# A nanobody against a Planococcaceae ORF6C domain-containing protein

The target is an ORF6C domain-containing protein from Planococcaceae, possibly just one domain of it. The site is mostly helical, mixing hydrophobic and charged side chains, with loops alongside. All structures and binding outcomes here are computed predictions, not experimental measurements.

Target: MLPLQLRLRKAVSTRVYEMTDDPDARQVYFRLLYAALKRRYHVRSYREIKQSQLQDALRFIENWRGGYYE

Starting nanobody: EVQLVESGGGLVQPGGSLRLSCAASGRTSSTWLMAWFRQAPGQEREFVAGIVLKSGRTLYADSVRGRFTNSRDNSKNTLYLQMNSLRAEDTAVYYCAADNGSSDDYENFVGAIDYWGQGTLVTVSS

Predicted starting complex, target first:
């Protein structure tokens, strides 16, 4: 596991746990956030995100708002 | 084991509304999430809206926030998607999905879904 990939995974987990205490909603948020990363960087896996993109990716994750609750 | 049948798609003008229905049948007792996905030509299938069945919590993609409402009628085992203020960008085949939790792969949402419907086409065009 590359340090870059570990940083991205930790950032995703931190953000998802910040957004909700509901374990089922966390499953959905994890899936949505990883999908959002793939779309933003035009990659098939977050593992393809490059070192030059890391700071932008961390900021994107930290500010990601996810879905809307009703 | 779970069968999902979508209906309600059609042709609608921009700014219009449609309501999609998804009838679920079979062994649904293990289902934890029911959701709508959509796929436009040349695009990957993307999440639109979901309901966590235990809590009733709804979740939406940012692109449909405030315009679409996901709801469920437990007595009829039916999932609804009310689509308002429709835009050309909403043109897609809409799929009902049910997840029973057979996969822990959080990196591939579509691949983790256990059951899919056949899809219903929504066209938003002048």
């Amino acid at each position: 596991m590359l340090p870059l990939q570990l940083r991205l995974r930790k950032a995703v987990s931190t953000r998802v746990y910040e957004m909700t205490d509901d374990p089922d909603a966390r499953q959905v948020y994890f899936r949505l956030l990883y999908a959002a990363l793939k779309r933003r960087y035009h990659v098939r896996s977050y593992r393809e995100i490059k070192q030059s993109q890391l700071q932008d990716a961390l900021r994107f994750i930290e500010n990601w708002r996810g879905g809307y609750y009703e | 084991e779970v069968q999902l049948v979508e209906s309600g798609g059609g042709l609608v003008q921009p700014g219009g509304s449609l309501r999609l229905s998804c009838a679920a049948s079979g062994r649904t007792s293990s289902t934890w999430l029911m959701a709508w996905f959509r796929q436009a030509p040349g695009q990957e299938r993307e999440f639109v809206a979901g309901i966590v069945l235990k809590s009733g919590r709804t979740l939406y993609a940012d692109s449909v926030r405030g315009r679409f409402t996901n709801s469920r009628d437990n007595s009829k085992n039916t999932l609804y998607l009310q689509m308002n203020s429709l835009r050309a960008e909403d043109t897609a085949v809409y799929y009902c999905a049910a997840d029973n939790g057979s996969s822990d792969d959080y990196e591939n949402f579509v691949g983790a879904i256990d059951y899919w419907g056949q899809g219903t086409l929504v066209t938003v065009s002048s």

Residues are numbered sequentially along each chain, not by an antibody scheme. The starting nanobody is the current lead until a mutant scores above it.

## CDR2 and CDR3 along the helical face

The S55T, F109I mutant is strongly disfavored by the calculation. In the current lead, Ser55 in CDR2 only grazes target Asp22, while Phe109 in CDR3 lies against target Val28, Arg31 and Leu32. The mutant has no reliable pose. Isoleucine may cover this patch less well than a ring, but the two mutations cannot be separated.

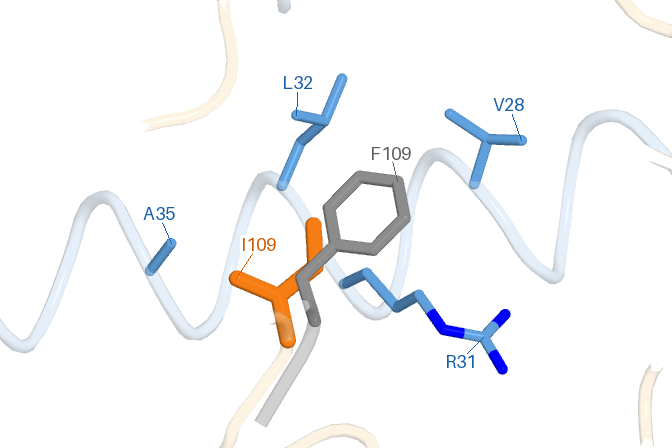
F109I beside target Val28, Arg31, Leu32 and Ala35, with the old side chain gray, the new one orange and target residues blue. The close-ups each come from a single predicted structure, whose polar contacts are dashed; some don't hold up in repeat predictions, and the text doesn't count them.

With R57D and S103N, predicted binding is weaker. Binder Arg57 forms a salt bridge with target Asp22, hydrogen-bonds to Thr20 and packs against Tyr69. Asp57 instead puts like charges together, a likely penalty. Binder Asn103 gains a backbone hydrogen bond with target Arg31, but elsewhere packing against target Tyr68 and Tyr69 is lost.

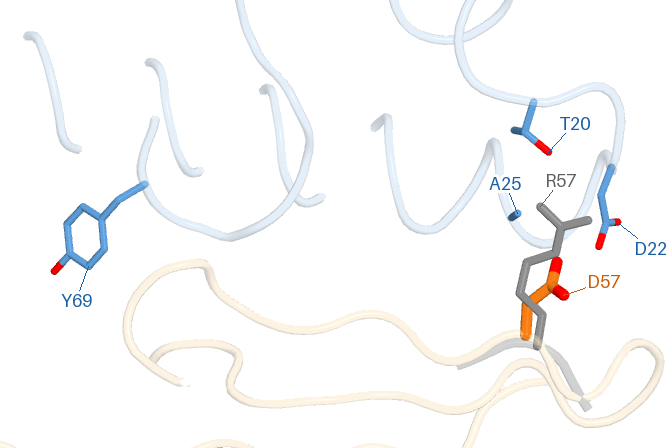
R57D near target Thr20, Asp22, Ala25 and Tyr69.

W32L, L59I, D105N and E107I together score below the current lead. Binder Trp32 covers target Asp24, Gln27 and Val28; Leu59 meets Val28, Tyr29 and Tyr69; and Asp105 skims Arg31. Binder Glu107 pairs with target Arg47, which isoleucine cannot do. With no dependable pose, the cost cannot be assigned to one mutation.

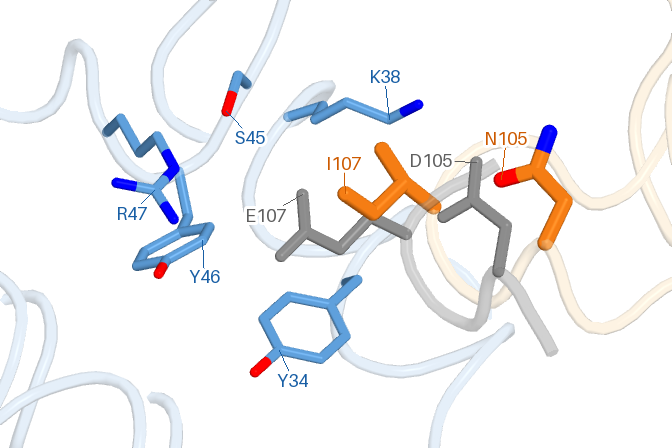
E107I and D105N, with target Tyr34, Lys38, Tyr46 and Arg47.

Combining S55F, D105R, Y106L and F109I is expected to hurt badly. Binder Ser55 and Asp105 make only slight contact, but Tyr106 rests on target Gln27 and Phe30, and Phe109 covers the neighboring patch. Arg105 might repel target Arg31, though the placement is too uncertain to tell.

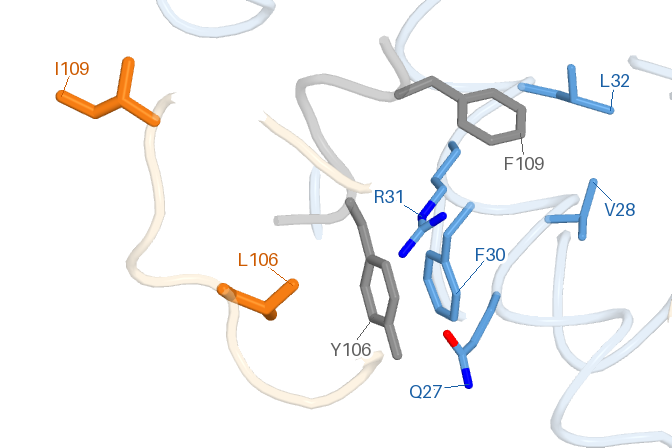
F109I and Y106L laid onto the current lead's pose, near target Gln27, Val28, Phe30, Arg31 and Leu32.

The Y106F, F109T mutant is predicted to bind far more weakly, and has no convincing pose. Binder Phe106 keeps the ring and drops only a hydroxyl. Thr109 is the more drastic change, a small polar residue in place of the ring on target Val28 and Leu32, so it seems the likelier cause.

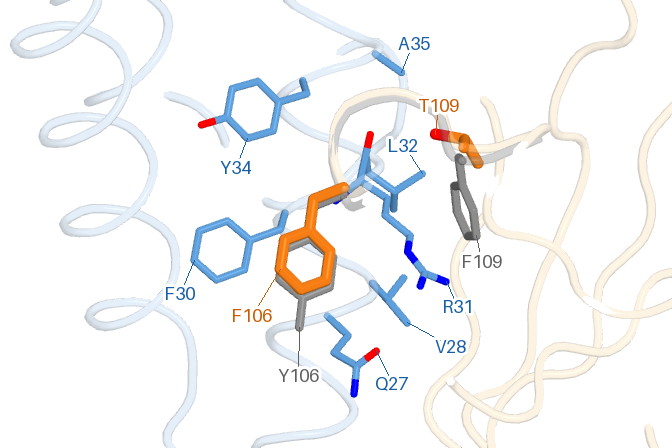
Y106F and F109T beside target Gln27, Val28, Phe30, Arg31 and Leu32.

L33I, L59R, F109P and A112K jointly score far below the current lead. Binder Leu33, Leu59 and Phe109 all touch target Val28, so its nonpolar cover changes on several sides at once. Binder Lys112 also adds positive charge where alanine brushed target Arg31. No trustworthy pose emerges to distinguish these effects.

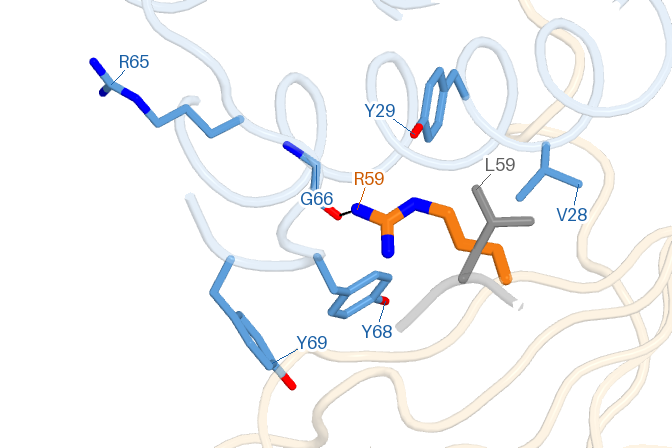
L59R near target Val28, Tyr29, Tyr68 and Tyr69.

## The charged contacts of CDR3

For D99K with E107V, predicted binding is much weaker. Binder Asp99 forms a salt bridge with target Arg31. Glu107 forms another with target Arg47, packs against Tyr34 and Tyr46, and makes a backbone hydrogen bond with Lys38. Neither replacement can pair with arginine, which plausibly explains why the mutant finds no clear pose.

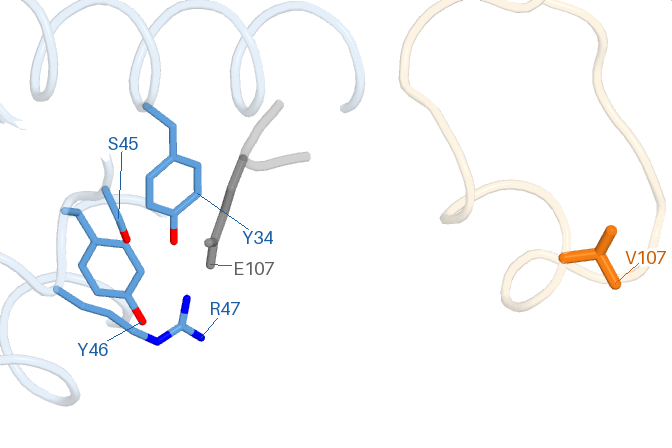
E107V laid onto the current lead's pose, with target Tyr34, Ser45, Tyr46 and Arg47.

## Around target Ala25, Val28 and Leu32

The calculation strongly disfavors T58A with L59E, and leaves the pose unresolved. Binder Thr58 hardly reaches the target loop from Tyr68 to Glu70, whereas Leu59 sits among target Val28, Tyr29 and Tyr69. A carboxylate is probably costly to bury there.

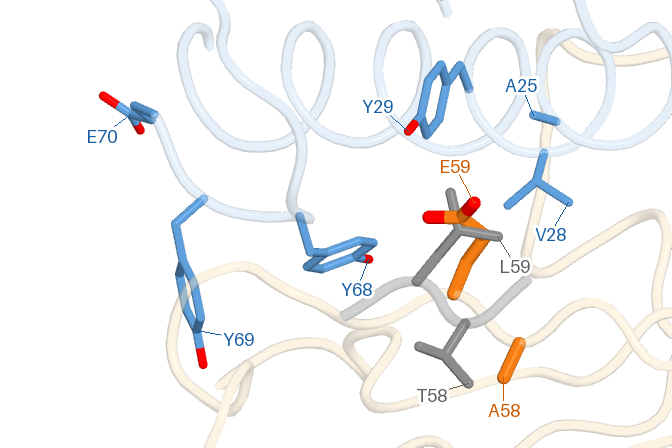
L59E and T58A near target Val28, Tyr29, Tyr68, Tyr69 and Glu70.

V52L with F109L is favored by the calculation. Binder Val52 touches only target Asp24, and the longer leucine also reaches Ala25. Leu109 gives up target Val28, keeps Arg31 and Leu32, and adds Ala35. Target Arg31 gains a backbone-to-backbone hydrogen bond with binder Tyr106 and packing from Ala112, while binder Tyr60 loses its packing on target Tyr68. Either mutation could supply the gain, and both carry forward in what is now the current lead.

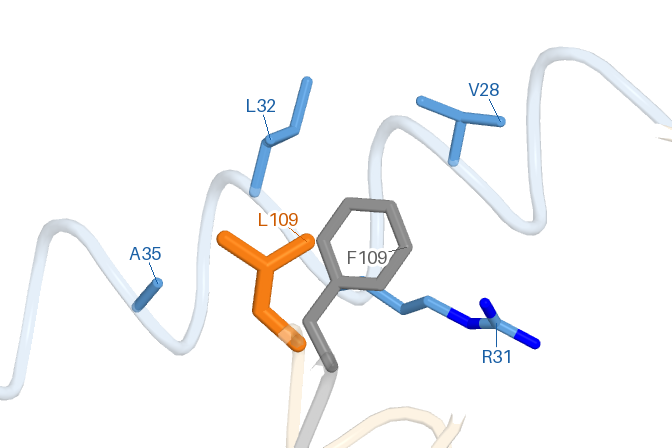
F109L beside target Val28, Arg31, Leu32 and Ala35.

The T58S, L59V mutant is predicted to bind more weakly, in a shifted pose. Binder Leu59 meets target Val28, Tyr29 and Glu70, but Val59 lands on Asp24 and Ala25; position 58 remains marginal. Binder Trp32 leaves target Asp24 and Gln27 for Arg31, and Leu52 loses Ala25, although framework Phe37 picks up target Leu32 and Tyr68. Valine may be too short to hold the original arrangement.

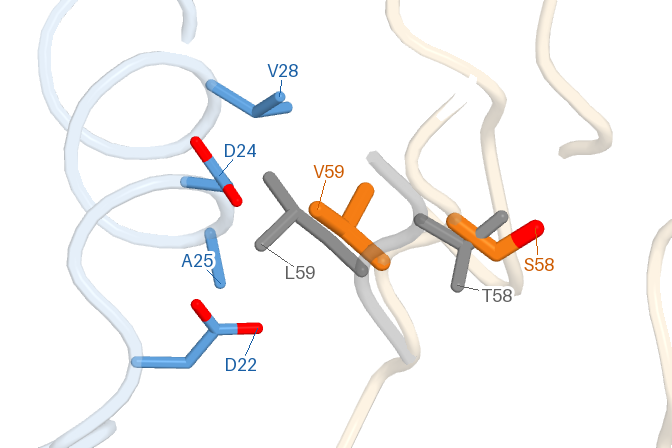
L59V and T58S, with the old binder laid onto the new pose, near target Asp22, Asp24, Ala25 and Val28.

L33P plus T58P scores far below the current lead, without a reliable pose. Binder Leu33 in CDR1 packs against target Val28, and Thr58 makes little contact. Proline restricts the backbone and lacks an amide hydrogen, so these mutations may distort the nanobody itself.

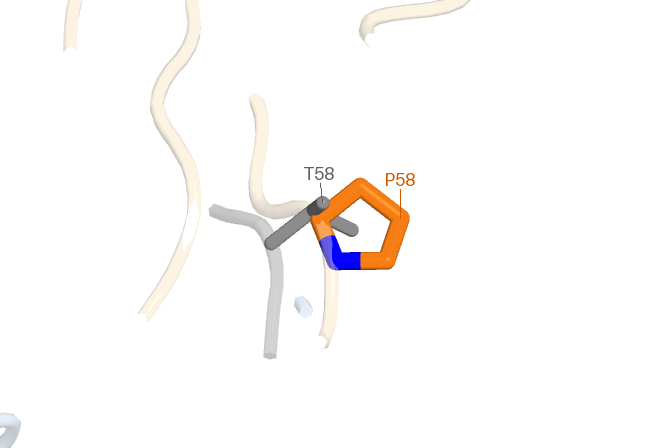
T58P laid onto the current lead's pose, with no target residue close enough to draw.

Predicted binding is also much weaker for L33R with L52M, whose placement is uncertain. Binder Arg33 brings charge to the position against target Val28, perhaps too near Arg31. Met52 is a milder change, a more flexible chain where leucine meets target Asp24 and Ala25, but it is not tested alone.

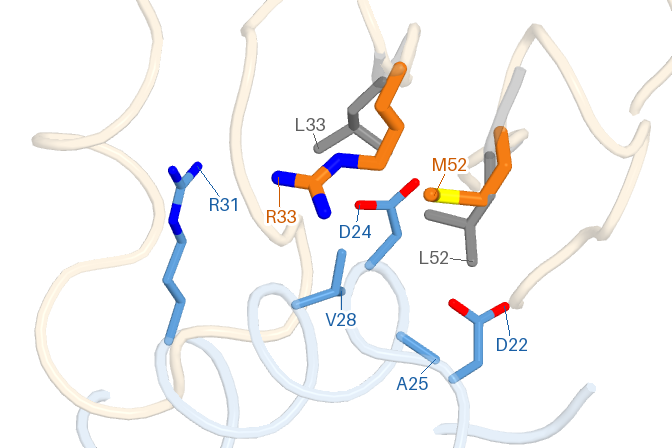
L52M and L33R laid onto the current lead's pose, near target Asp24, Ala25, Val28 and Arg31.

## The acidic edge and the patch beside target Arg31

R57L, T58I, L109E and A112L together are expected to hurt greatly. In the current lead, Arg57 bridges target Asp22 and Glu70, which leucine cannot do, and Thr58 is peripheral. Binder Glu109 puts charge where leucine meets target Leu32 and Ala35, while Leu112 adds bulk at a contact with Arg31. Any of these might contribute, as no credible pose is found.

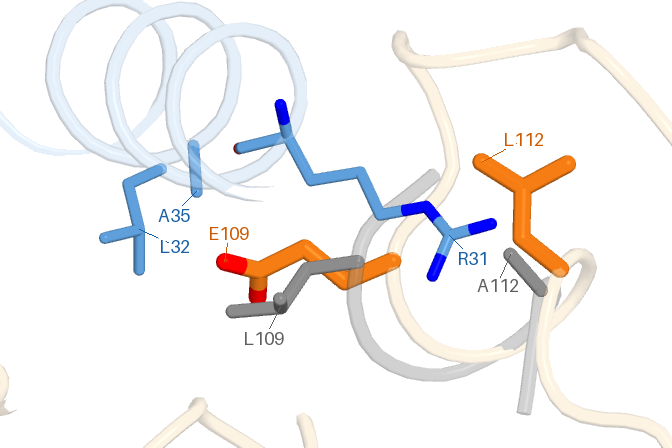
L109E and A112L beside target Arg31, Leu32 and Ala35.

The K54R, R57K, Y106L, L109F mutant is predicted to bind more tightly. Binder Lys54 only grazes target Asp24, but Arg54 packs against it and forms a salt bridge. Lys57 gives up the bridges to target Asp22 and Glu70 and rests on Tyr69. Leu106 still meets target Gln27 and Phe30, so a ring appears unnecessary there, and Phe109 regains Val28 in exchange for Ala35. Target Arg31 now makes its backbone hydrogen bond with binder Asp105 instead of residue 106, and loses packing from Ala112. No single mutation can be credited, and all four pass into the current lead.

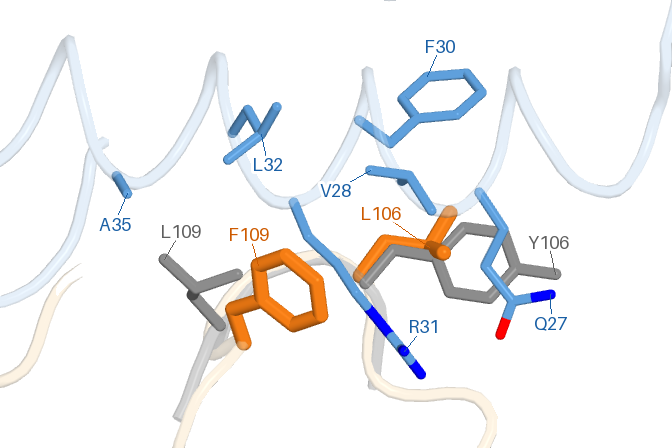
Y106L and L109F beside target Gln27, Val28, Phe30, Arg31, Leu32 and Ala35.

L52I, L106N, F109D and A112Y are strongly disfavored as a set, and the nanobody docks differently. Binder Ile52 keeps target Asp24 but trades Ala25 for Val28, and Asn106 has no steady contact. Asp109 leaves the patch at target Val28 and Leu32 for Ser45 and a salt bridge with Arg47, while Tyr112 goes from alanine's light touch on Arg31 to packing against Lys38 and Arg39. The new contacts apparently do not repay the lost hydrophobic packing.

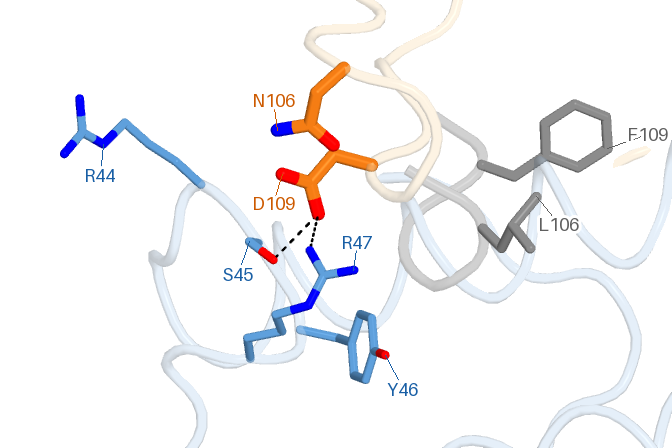
F109D and L106N, with the old binder laid onto the new pose, near target Arg44, Ser45, Tyr46 and Arg47.

The L52N, S55R, L106M, N108Y mutant scores far below the current lead and has no dependable pose. Binder Asn52 makes the contact with target Asp24 and Ala25 polar, and Met106 alters the one with Gln27 and Phe30. Arg55 and Tyr108 add bulk at positions that scarcely touch target Asp22 and Lys38, respectively. The contacts do not reveal which change matters most.

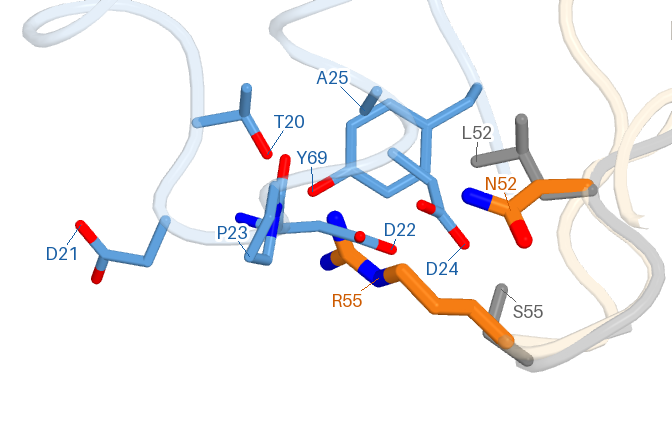
L52N and S55R laid onto the current lead's pose, near target Asp22, Asp24, Ala25 and Tyr69.

## What the target wants from a binder

The best design differs from the start by V52L, K54R, R57K and Y106L. It scores far above the starting nanobody, with a confidently predicted interface.

Best design: EVQLVESGGGLVQPGGSLRLSCAASGRTSSTWLMAWFRQAPGQEREFVAGILLRSGKTLYADSVRGRFTNSRDNSKNTLYLQMNSLRAEDTAVYYCAADNGSSDDLENFVGAIDYWGQGTLVTVSS

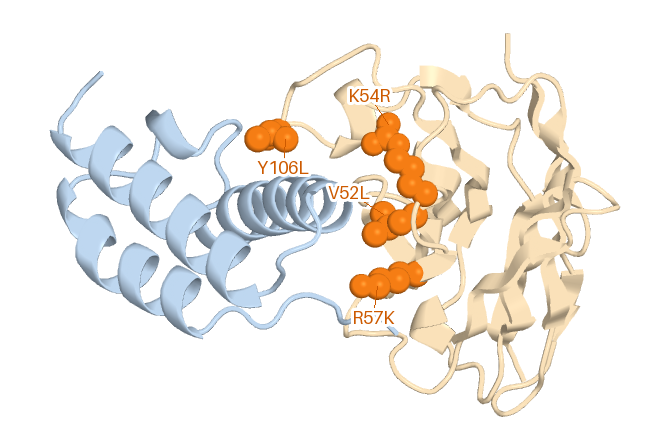
The whole final complex, with the target pale blue, the binder pale orange and side chains that differ from the start as orange spheres.

The predictions favor hydrophobic cover around target Val28 and Leu32, supplied by binder Trp32, Leu33, Phe47, Leu59 and Phe109. Binder position 109 accepts phenylalanine or leucine, and 106 accepts tyrosine or leucine against target Gln27 and Phe30. Leucine at 52 extends the contact to target Ala25.

Around this center, the favored designs match charges. Binder Asp99 and Glu107 face target Arg31 and Arg47, while basic residues at 54 and 57 line the acidic edge, with Arg54 paired to target Asp24. Binder Thr58 and Tyr60 add backbone hydrogen bonds to target Glu70 and Tyr68.

The calculations argue against charged or shorter residues at binder position 59, charge at 33, aspartate at 57, prolines at these contacts, and loss of the acids at 99 and 107. At 109 they disfavor polar, charged or beta-branched side chains. Every mutant combines several mutations, so these preferences are inferences about each position.